# Designing a minibinder against YwiB

The target is the beta-barrel protein YwiB from Paenibacillus.

Target sequence: MSNKKNVRIRITSVAGQESIIQEARGELYIREGKVYVLYQETSEEMGSTSTMVKAGPEELKITRKGQVGSEQTFVAGHSRTGWYRMPQGSLPMETRTRTYVRNLQDGIGVIDWSYDLYVGEEHAGLYILSLTIQEDVR

Starting binder: MARRVYPVVKNGVLVLYFEVDDDAVEVVRIDLKTSELYYYPAYGLPPGRRSFERLARRFARRYRRRR

Predicted structure:
């Protein structure tokens, strides 16, 4: 039985009064109760970058490889240290996750999360995100 | 532990660094005369353009108050 599906995703990211909406096509698979979504970033600023979303029951991890390199982990009520690749080295960043809700049926549905971002002692922003995953029928 | 964010000002430009132990990573730059910003790619994602801009302007404001 194949675990892979073609999907369309939509990501809404809200920070302050700014809202960013991204859409992409990707692949979805499920292993050991975790949902994985792999897609290519489509914005010009991201260049040739692959993104993996790993959505567990209580942990969300987002990893980027390519022109943009980063890794962030989100666990509601907890702080996790991730990183963002800069020309001069990796910038450590802290995510303090407020909410994480996974409403998926066979990987299809919606993932909502929110967090505060810190760079050292500096609060760098509050982010509210929604990822919608739909089957991509071709 | 040397995990701090600090500004360096040279030739009218404030450069914000994050220091980890013996290393330093440039976060963002702001021209103190024009308020123009320089930040790296992927500003449309976390940490996001607004996060780096907010940090740069906060530190520029602190620097201007001390003068």
């Amino acid at each position: 039985m194949s675990n892979k599906k073609n999907v369309r995703i939509r990501i809404t990211s809200v920070a302050g009064q700014e809202s960013i909406i991204q859409e992409a096509r990707g692949e979805l698979y499920i292993r050991e109760g975790k949902v994985y979504v792999l897609y290519q970033e489509t914005s010009e600023e991201m260049g040739s970058t692959s993104t993996m979303v790993k959505a567990g029951p209580e942990e969300l991890k987002i990893t980027r490889k390519g022109q943009v390199g980063s890794e962030q982990t989100f666990v509601a009520g907890h702080s996790r240290t991730g990183w963002y690749r800069m020309p001069q080295g990796s910038l450590p960043m802290e995510t303090r996750t407020r909410t994480y809700v996974r409403n998926l049926q066979d990987g299809i549905g919606v993932i909502d999360w929110s967090y505060d971002l810190y760079v050292g002692e500096e609060h760098a922003g509050l982010y509210i995100l929604s990822l919608t995953i739909q089957e991509d029928v071709r | 532990m040397a995990r701090r964010v600090y500004p360096v000002v040279k030739n009218g430009v404030l450069v914000l660094y994050f220091e980890v132990d013996d290393d330093a990573v440039e976060v963002v730059r702001i021209d103190l005369k024009t308020s123009e910003l320089y930040y790296y790619p992927a500003y449309g994602l976390p940490p996001g353009r607004r996060s780096f801009e907010r940090l740069a302007r906060r530190f520029a404001r602190r620097y201007r108050r001390r003068r």

Every structure and binding outcome below is a prediction, with no experimental measurement behind it.

## The binder's sheet and helix

The first variant is F18I+E26D+R50K. In the starting binder, Phe18 on the second strand lies against target Leu91, Pro92, Val119 and Gly120. Binder Glu26 grazes target Met86 and Gln88, and Arg50 on the binder's helix forms a salt bridge with target Glu18. Predicted binding is much weaker, and no reliable complex emerges. Isoleucine may cover the hydrophobic patch less well than a broad ring, though any of the three mutations could be responsible.

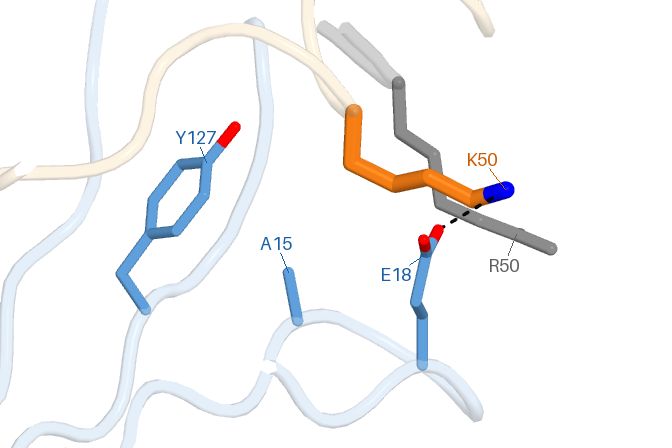
R50K beside target Ala15, Glu18 and Tyr127, with the old side chain in gray, the new one in orange and target residues in blue. These views use one predicted model apiece and draw its polar contacts as dashes; some don't hold up in repeat predictions, and the text doesn't count them.

R3Y+P46N+L55W+F59R alters binder Arg3 and Pro46, which brush target Pro92 and Tyr127 respectively. It also replaces Leu55, which rests on target Val119, Glu122 and Ala124, and Phe59, which leans on that same glutamate. The set is predicted to be very harmful, leaving the binder's placement uncertain. Tryptophan may be too bulky for the leucine's space, but its effect is not isolated.

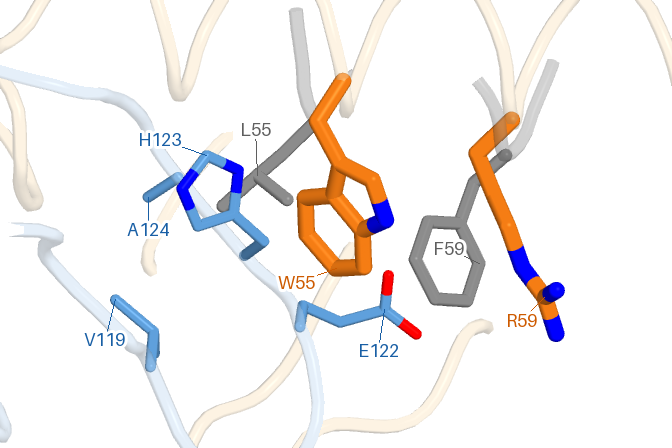
L55W+F59R overlaid on the earlier pose, near target Val119, Glu122, His123 and Ala124.

In L45H+R50M+F59V+R62E, the binder gives up Leu45 against target Met46, Phe59 against target Glu122, and the arginines paired with target Glu18 and Glu122. Predicted binding is far weaker, with no dependable docking. Charge offers a plausible explanation: methionine cannot form a salt bridge, and a glutamate at position 62 would face another negative charge.

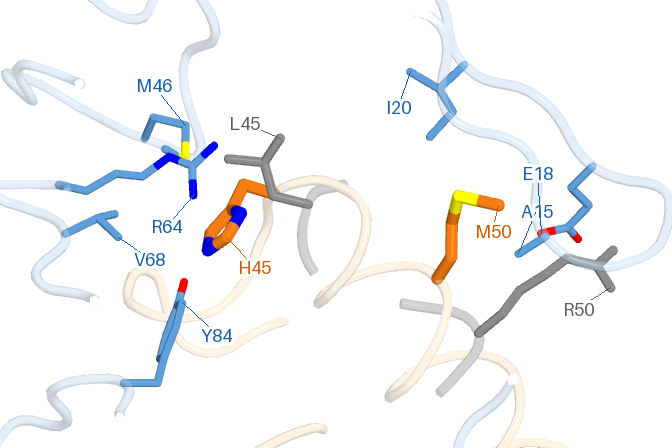
R50M+L45H among target residues including Glu18, Met46, Arg64 and Tyr84.

R49H changes only binder Arg49, the salt-bridge partner of target Glu45. The mutation is predicted to be harmful, and the binder can no longer be placed with confidence. Histidine is shorter and mostly uncharged at neutral pH, so this site probably benefits from arginine's reach and charge.

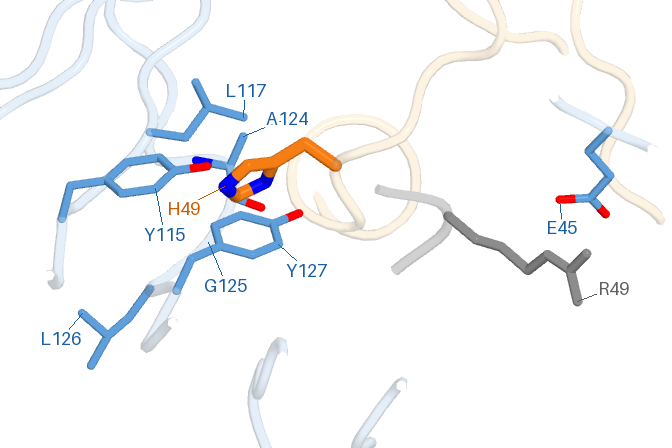
R49H superimposed on the earlier pose, with target Glu45, Tyr115, Leu117 and Tyr127.

## The loop and the start of the helix

E26L+G44Q+R62T replaces two marginal binder residues, Glu26 near target Met86 and Gln88 and Gly44 near target Glu45, along with Arg62, which pairs with target Glu122. The result is much weaker predicted binding and no trustworthy bound arrangement. Losing the salt bridge may contribute, as it may have with R62E.

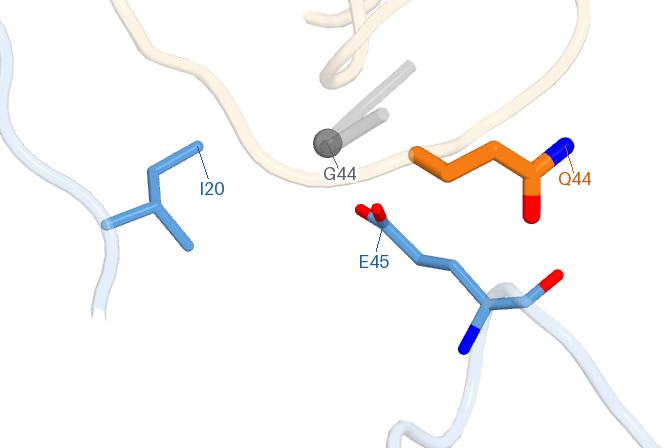
G44Q set on the earlier pose, alongside target Ile20 and Glu45.

E26N+Y40R+A42I+G44L falls mostly in the binder's loop. Its Tyr40 lies against target Pro87, while its Glu26, Ala42 and Gly44 only skim the surface, the last two at target Tyr84 and Glu45. This combination is predicted to be strongly harmful and yields no convincing complex. Aromatic rings stack well on proline, so the missing tyrosine is one possible cause; crowding in the loop is another.

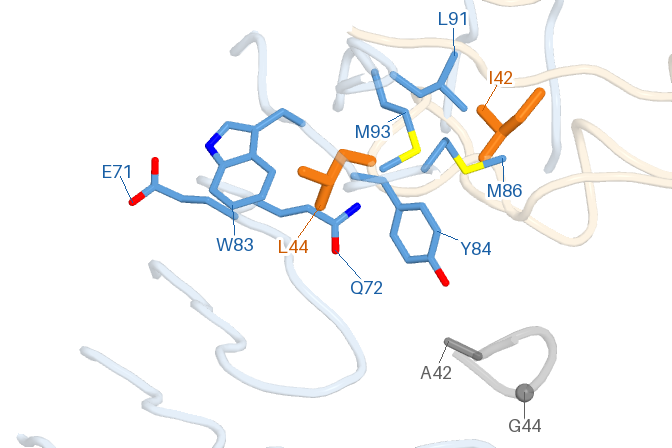
G44L+A42I mapped onto the earlier pose, with target Trp83, Tyr84, Met86 and Leu91.

P47D+G48M+S51A reworks the start of the helix. Binder Pro47 touches target Leu117 and makes a backbone hydrogen bond to target Tyr127. Binder Gly48 has no steady partner, and Ser51 hydrogen-bonds to target Tyr127 and the backbone of target Ala124. Predicted binding is much stronger, and this variant becomes the best design so far.

The new Asp47 keeps the backbone bond, lies against target Tyr127 and adds a hydrogen bond to target Ser13. Binder Met48 reaches target Tyr84, Met93 and Leu117, and Ala51 stays against target Ala124 without serine's hydrogen bonds. Binder Leu45 also gains contact with target Tyr84. The new polar contact or a better seating of the helix could explain the gain, but this variant cannot divide the credit.

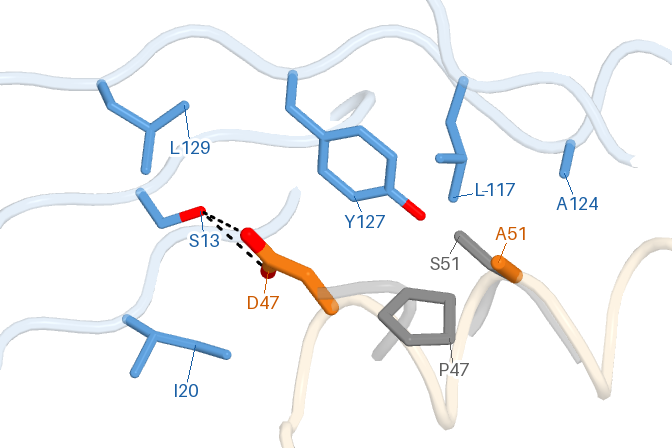
P47D+S51A with the two binders superimposed, near target Ser13, Leu117, Ala124 and Tyr127.

## The hydrophobic face and its edges

With those three mutations in place, V27E+R50K+A51S+F52L is tried. Binder Val27 touches target Leu91, Arg50 pairs with target Glu18, Ala51 meets target Ala124, and Phe52 spans target Tyr84, Met86 and Leu91. Predicted binding becomes far weaker, and the bound position is unresolved. A charge beside the target's leucine and the loss of an aromatic ring both seem poorly suited to this nonpolar patch.

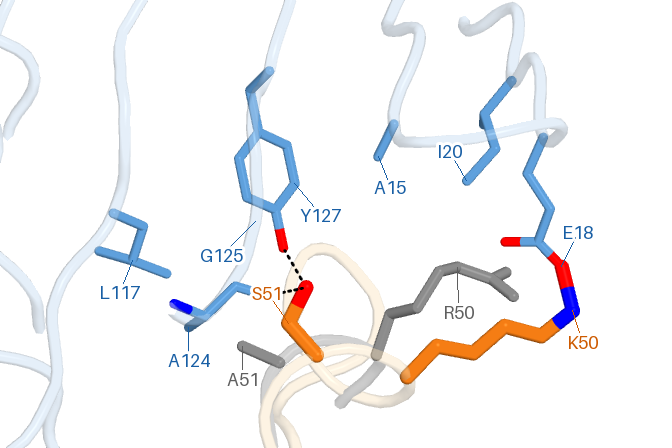
R50K+A51S next to target Glu18, Ile20, Ala124 and Tyr127.

V5L lengthens a side chain on the binder's first strand that touches target Val119 and Glu122. It is predicted to be helpful and joins the best design so far. Leucine keeps the same partners, while elsewhere binder Tyr43 gains target Met46, and binder Pro46 gains target Glu45 and Met46. The extra carbon may fill space better and adjust how the binder sits, though the local contacts do not settle the reason.

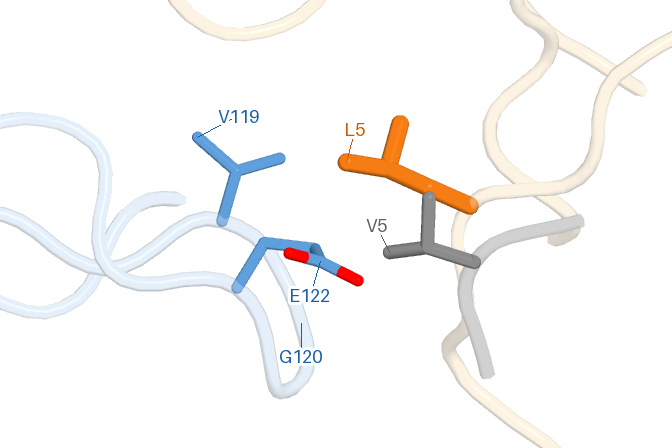
V5L beside target Val119, Gly120 and Glu122.

Next comes G44E+F52L+L55I. Binder Gly44 now shares a backbone hydrogen bond with target Glu45, Phe52 covers target Tyr84, Met86 and Leu91, and Leu55 meets target Val119, Glu122 and Ala124. Together the mutations are predicted to be very harmful.

The binder shifts. Its Ile55 retains the old partners, but its Glu44 and Leu52 hardly reach the target, and its Phe18 moves from target Val119 and Gly120 toward target Met86, Gln88 and Ser90. Losing both the loop's hydrogen bond and the ring at position 52 may let the interface slide.

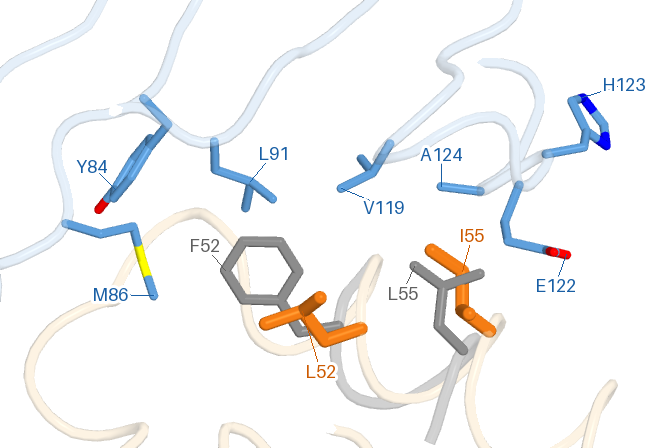
L55I+F52L with target Tyr84, Met86, Leu91, Val119 and Glu122.

P41F puts an aromatic ring where binder Pro41 rests on target Met86 and Pro87. The swap is predicted to be harmless but brings no clear gain, so proline stays. Phenylalanine touches the same residues; binder Arg50 gains a hydrogen bond to target Ser13, and binder Arg54 loses one to target Tyr127. The site seems to have room for a larger side chain without needing one.

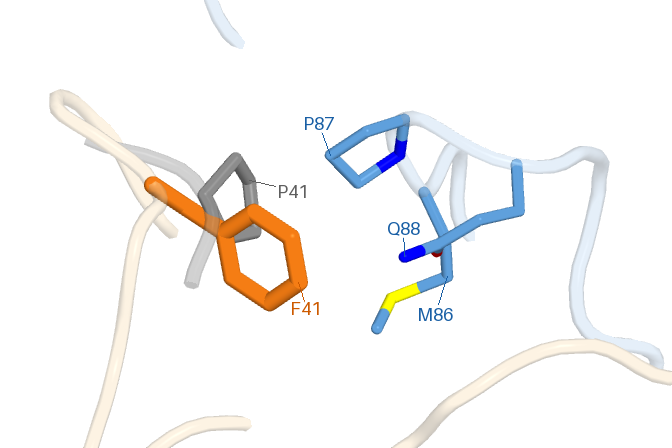
P41F near target Met86, Pro87 and Gln88.

L5I+L45I+D47Q+L55W spans strand, loop and helix. Binder Leu5 and Leu55 both touch target Val119 and Glu122, Leu45 meets target Met46, Arg64 and Tyr84, and Asp47 bonds to target Ser13 and Tyr127. Predicted binding is much weaker.

The binder's Gln47 and Trp55 keep their predecessors' contacts, Ile45 trades target Met46 for Val68, and Ile5 loses target Glu122. Among other rearrangements, binder Phe18 leaves target Pro92 and Gly120. Bulk at position 55 may disturb its neighbors, but these modest contact changes do not fully explain so large a loss.

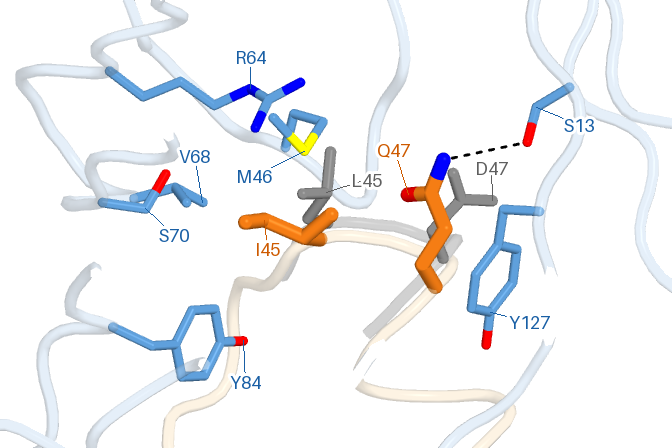
L45I+D47Q amid target Ser13, Met46, Arg64, Val68, Tyr84 and Tyr127.

G44A+L45I+R49M+L55Y changes binder Gly44 and Leu45, whose backbones bond to target Glu45 and Tyr84 respectively. It also replaces Arg49, paired with target Glu45, and Leu55, set against target Val119, Glu122 and Ala124. The variant is predicted to be very harmful, with no reliable binding geometry. It repeats two suspects from earlier variants: the loss of charge at position 49 and a large ring at position 55.

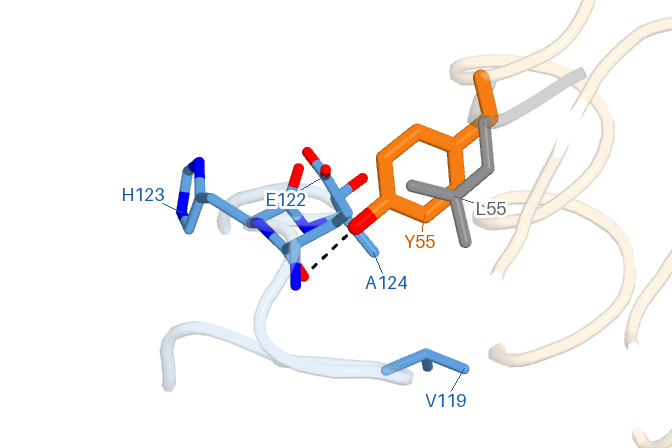
L55Y beside target Val119, Glu122, His123 and Ala124.

In V25M+A51L+F52R, the outgoing binder residues are Val25 on target Met86 and Gly89, Ala51 on target Ala124, and Phe52 on target Tyr84, Met86 and Leu91. Far weaker predicted binding follows, and no well-defined complex forms. Arginine would be costly to bury in the phenylalanine's place, and leucine may overfill the alanine's.

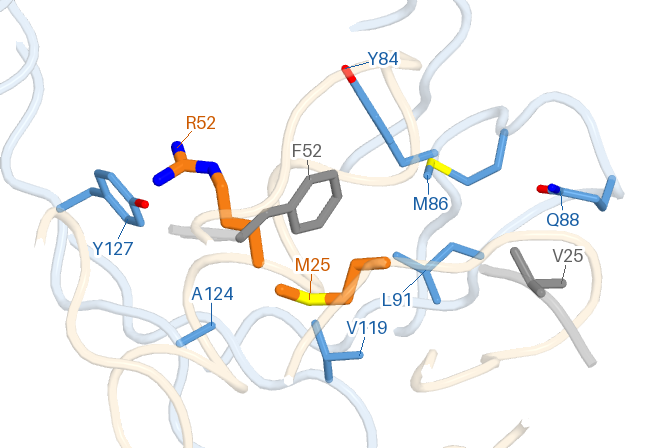
V25M+F52R overlaid on the earlier pose, with target Tyr84, Met86, Gln88 and Leu91.

F18E+Y43F+F52L alters three binder aromatics. Phe18 covers target Leu91, Pro92, Val119 and Gly120, Tyr43 meets target Met46, Gly47 and Gln67, and Phe52 lies on the patch around target Met86. Predicted binding is weaker.

The new glutamate holds only target Pro92, and binder Phe43 and Leu52 have no steady partners. Some contacts appear elsewhere, but the loop's backbone bonds to target Glu45 and Tyr84 disappear. Reduced hydrophobic coverage is a likely cause, and leucine again fails to reproduce the ring's contacts at position 52.

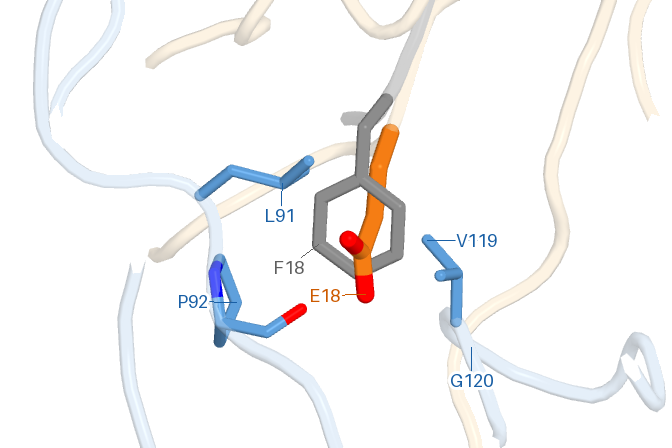
F18E with target Leu91, Pro92, Val119 and Gly120.

A51L, now on its own, enlarges the binder's methyl group facing target Ala124. This single mutation is predicted to be very harmful. Leucine additionally reaches target Leu117 and Val119, but the binder moves: its Pro41 loses target Pro87, and its Tyr43 loses target Met46 and Gly47. The larger side chain probably acts as a wedge, gaining local contacts at the expense of the overall fit.

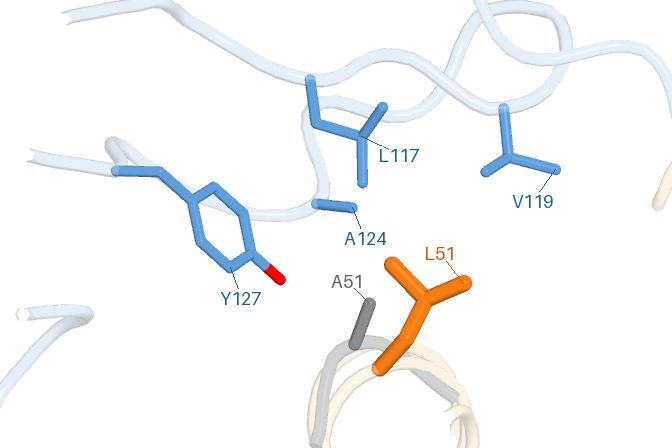
A51L among target Leu117, Val119, Ala124 and Tyr127.

## The strands and the loop-helix junction

V25I+V27L+G44M+L45S changes the third strand and the loop. Binder Val25 touches target Met86 and Gly89, and Val27 touches target Leu91. Binder Gly44 and Leu45 make backbone bonds to target Glu45 and Tyr84, with the leucine also lying against target Met46, Arg64 and Tyr84. Predicted binding is stronger, and all four mutations enter the best design so far.

Binder Ile25 adds target Gln88 and Leu91 to its partners, while Leu27 stays on target Leu91. The binder's Met44 and Ser45 preserve both backbone bonds, although serine packs only against target Met46. Fuller packing by the strand may outweigh that loss, but no mutation here is tested alone.

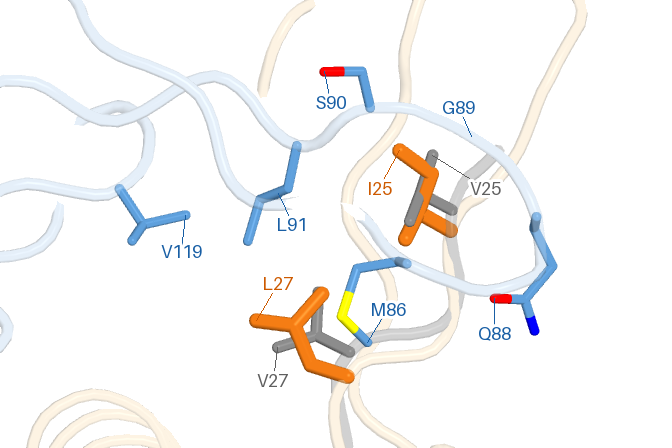
V25I+V27L alongside target Met86, Gln88, Gly89 and Leu91.

M48G removes the binder side chain that reaches target Tyr84, Met93 and Leu117. The reversal is predicted to be harmless, with little change either way, and methionine is retained. Glycine only grazes target Tyr84, and some loop contacts vanish too. Methionine's packing therefore seems dispensable here, which suggests that the earlier large gain owed more to P47D, S51A or both.

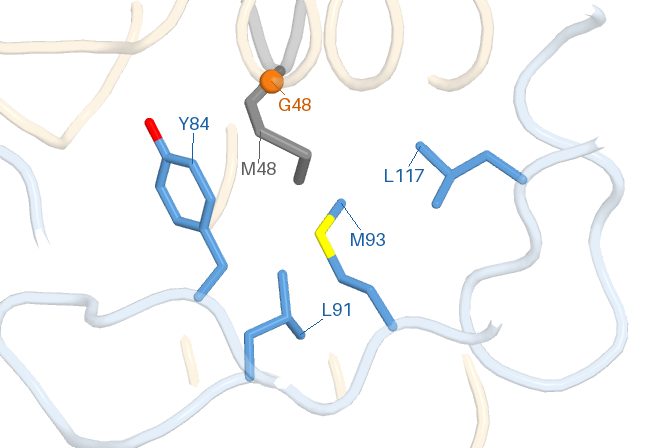
M48G near target Tyr84, Leu91, Met93 and Leu117.

L5F introduces a ring where binder Leu5 meets target Val119 and Glu122. Predicted binding is about the same, so leucine remains. Phenylalanine keeps both partners while nearby contacts reshuffle: binder Phe18 trades target Pro92 for Gly120, and binder Leu55 loses target Val119. Leucine apparently supplies enough bulk already.

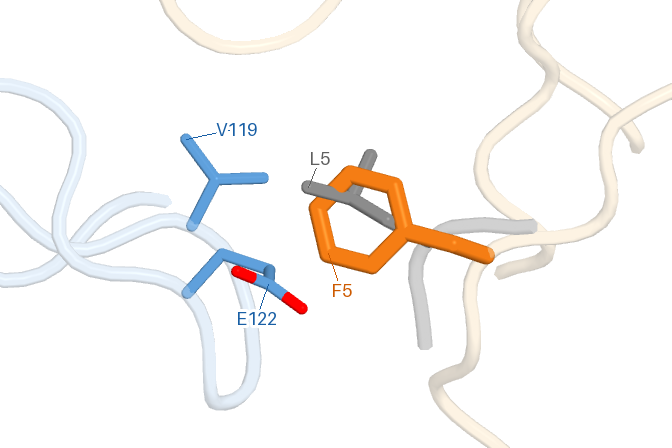
L5F beside target Val119 and Glu122.

## The whole interface

The best design overall carries V5L+V25I+V27L+G44M+L45S+P47D+G48M+S51A. Its predicted binding is much stronger than that of the starting binder, and its interface is modelled with confidence.

Final binder: MARRLYPVVKNGVLVLYFEVDDDAIELVRIDLKTSELYYYPAYMSPDMRRAFERLARRFARRYRRRR

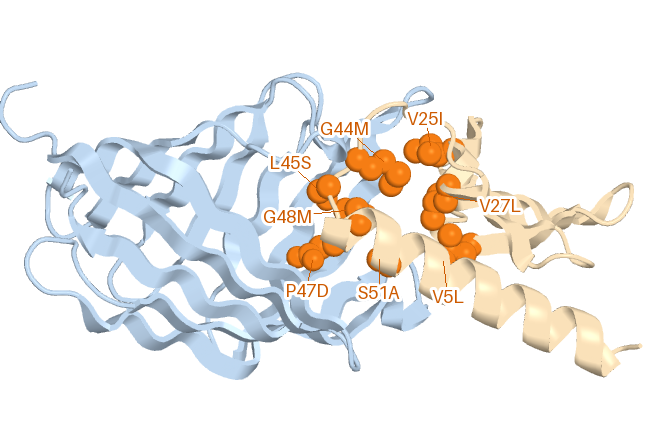
The final complex, with the target in pale blue, the binder in pale orange and side chains that differ from the start as orange spheres.

The predictions favor a hydrophobic face over target Met86, Leu91, Pro92 and Val119. On the binder, that means phenylalanine at 18 and 52, leucine at 55, leucine or phenylalanine at 5, and aliphatic residues such as isoleucine and leucine at 25 and 27. Around this face they favor arginines, with binder position 49 facing target Glu45, position 50 facing target Glu18, and positions 58 and 62 facing target Glu122.

Near the start of the binder's helix, the favored pairing is Asp47, bonded to target Ser13 and Tyr127, with a small residue such as alanine at 51. The loop contributes tyrosines at 40 and 43 and backbone hydrogen bonds at 44 and 45, while positions 41 and 48 tolerate the substitutions tried singly.

The clearest things to avoid, each supported by a single mutation, are leucine-sized bulk at 51 and histidine in place of arginine at 49. Combined mutations also argue, less directly, against large rings at 55, charges at 18, 27 or 52, and giving up the aromatic rings or salt bridges already in place.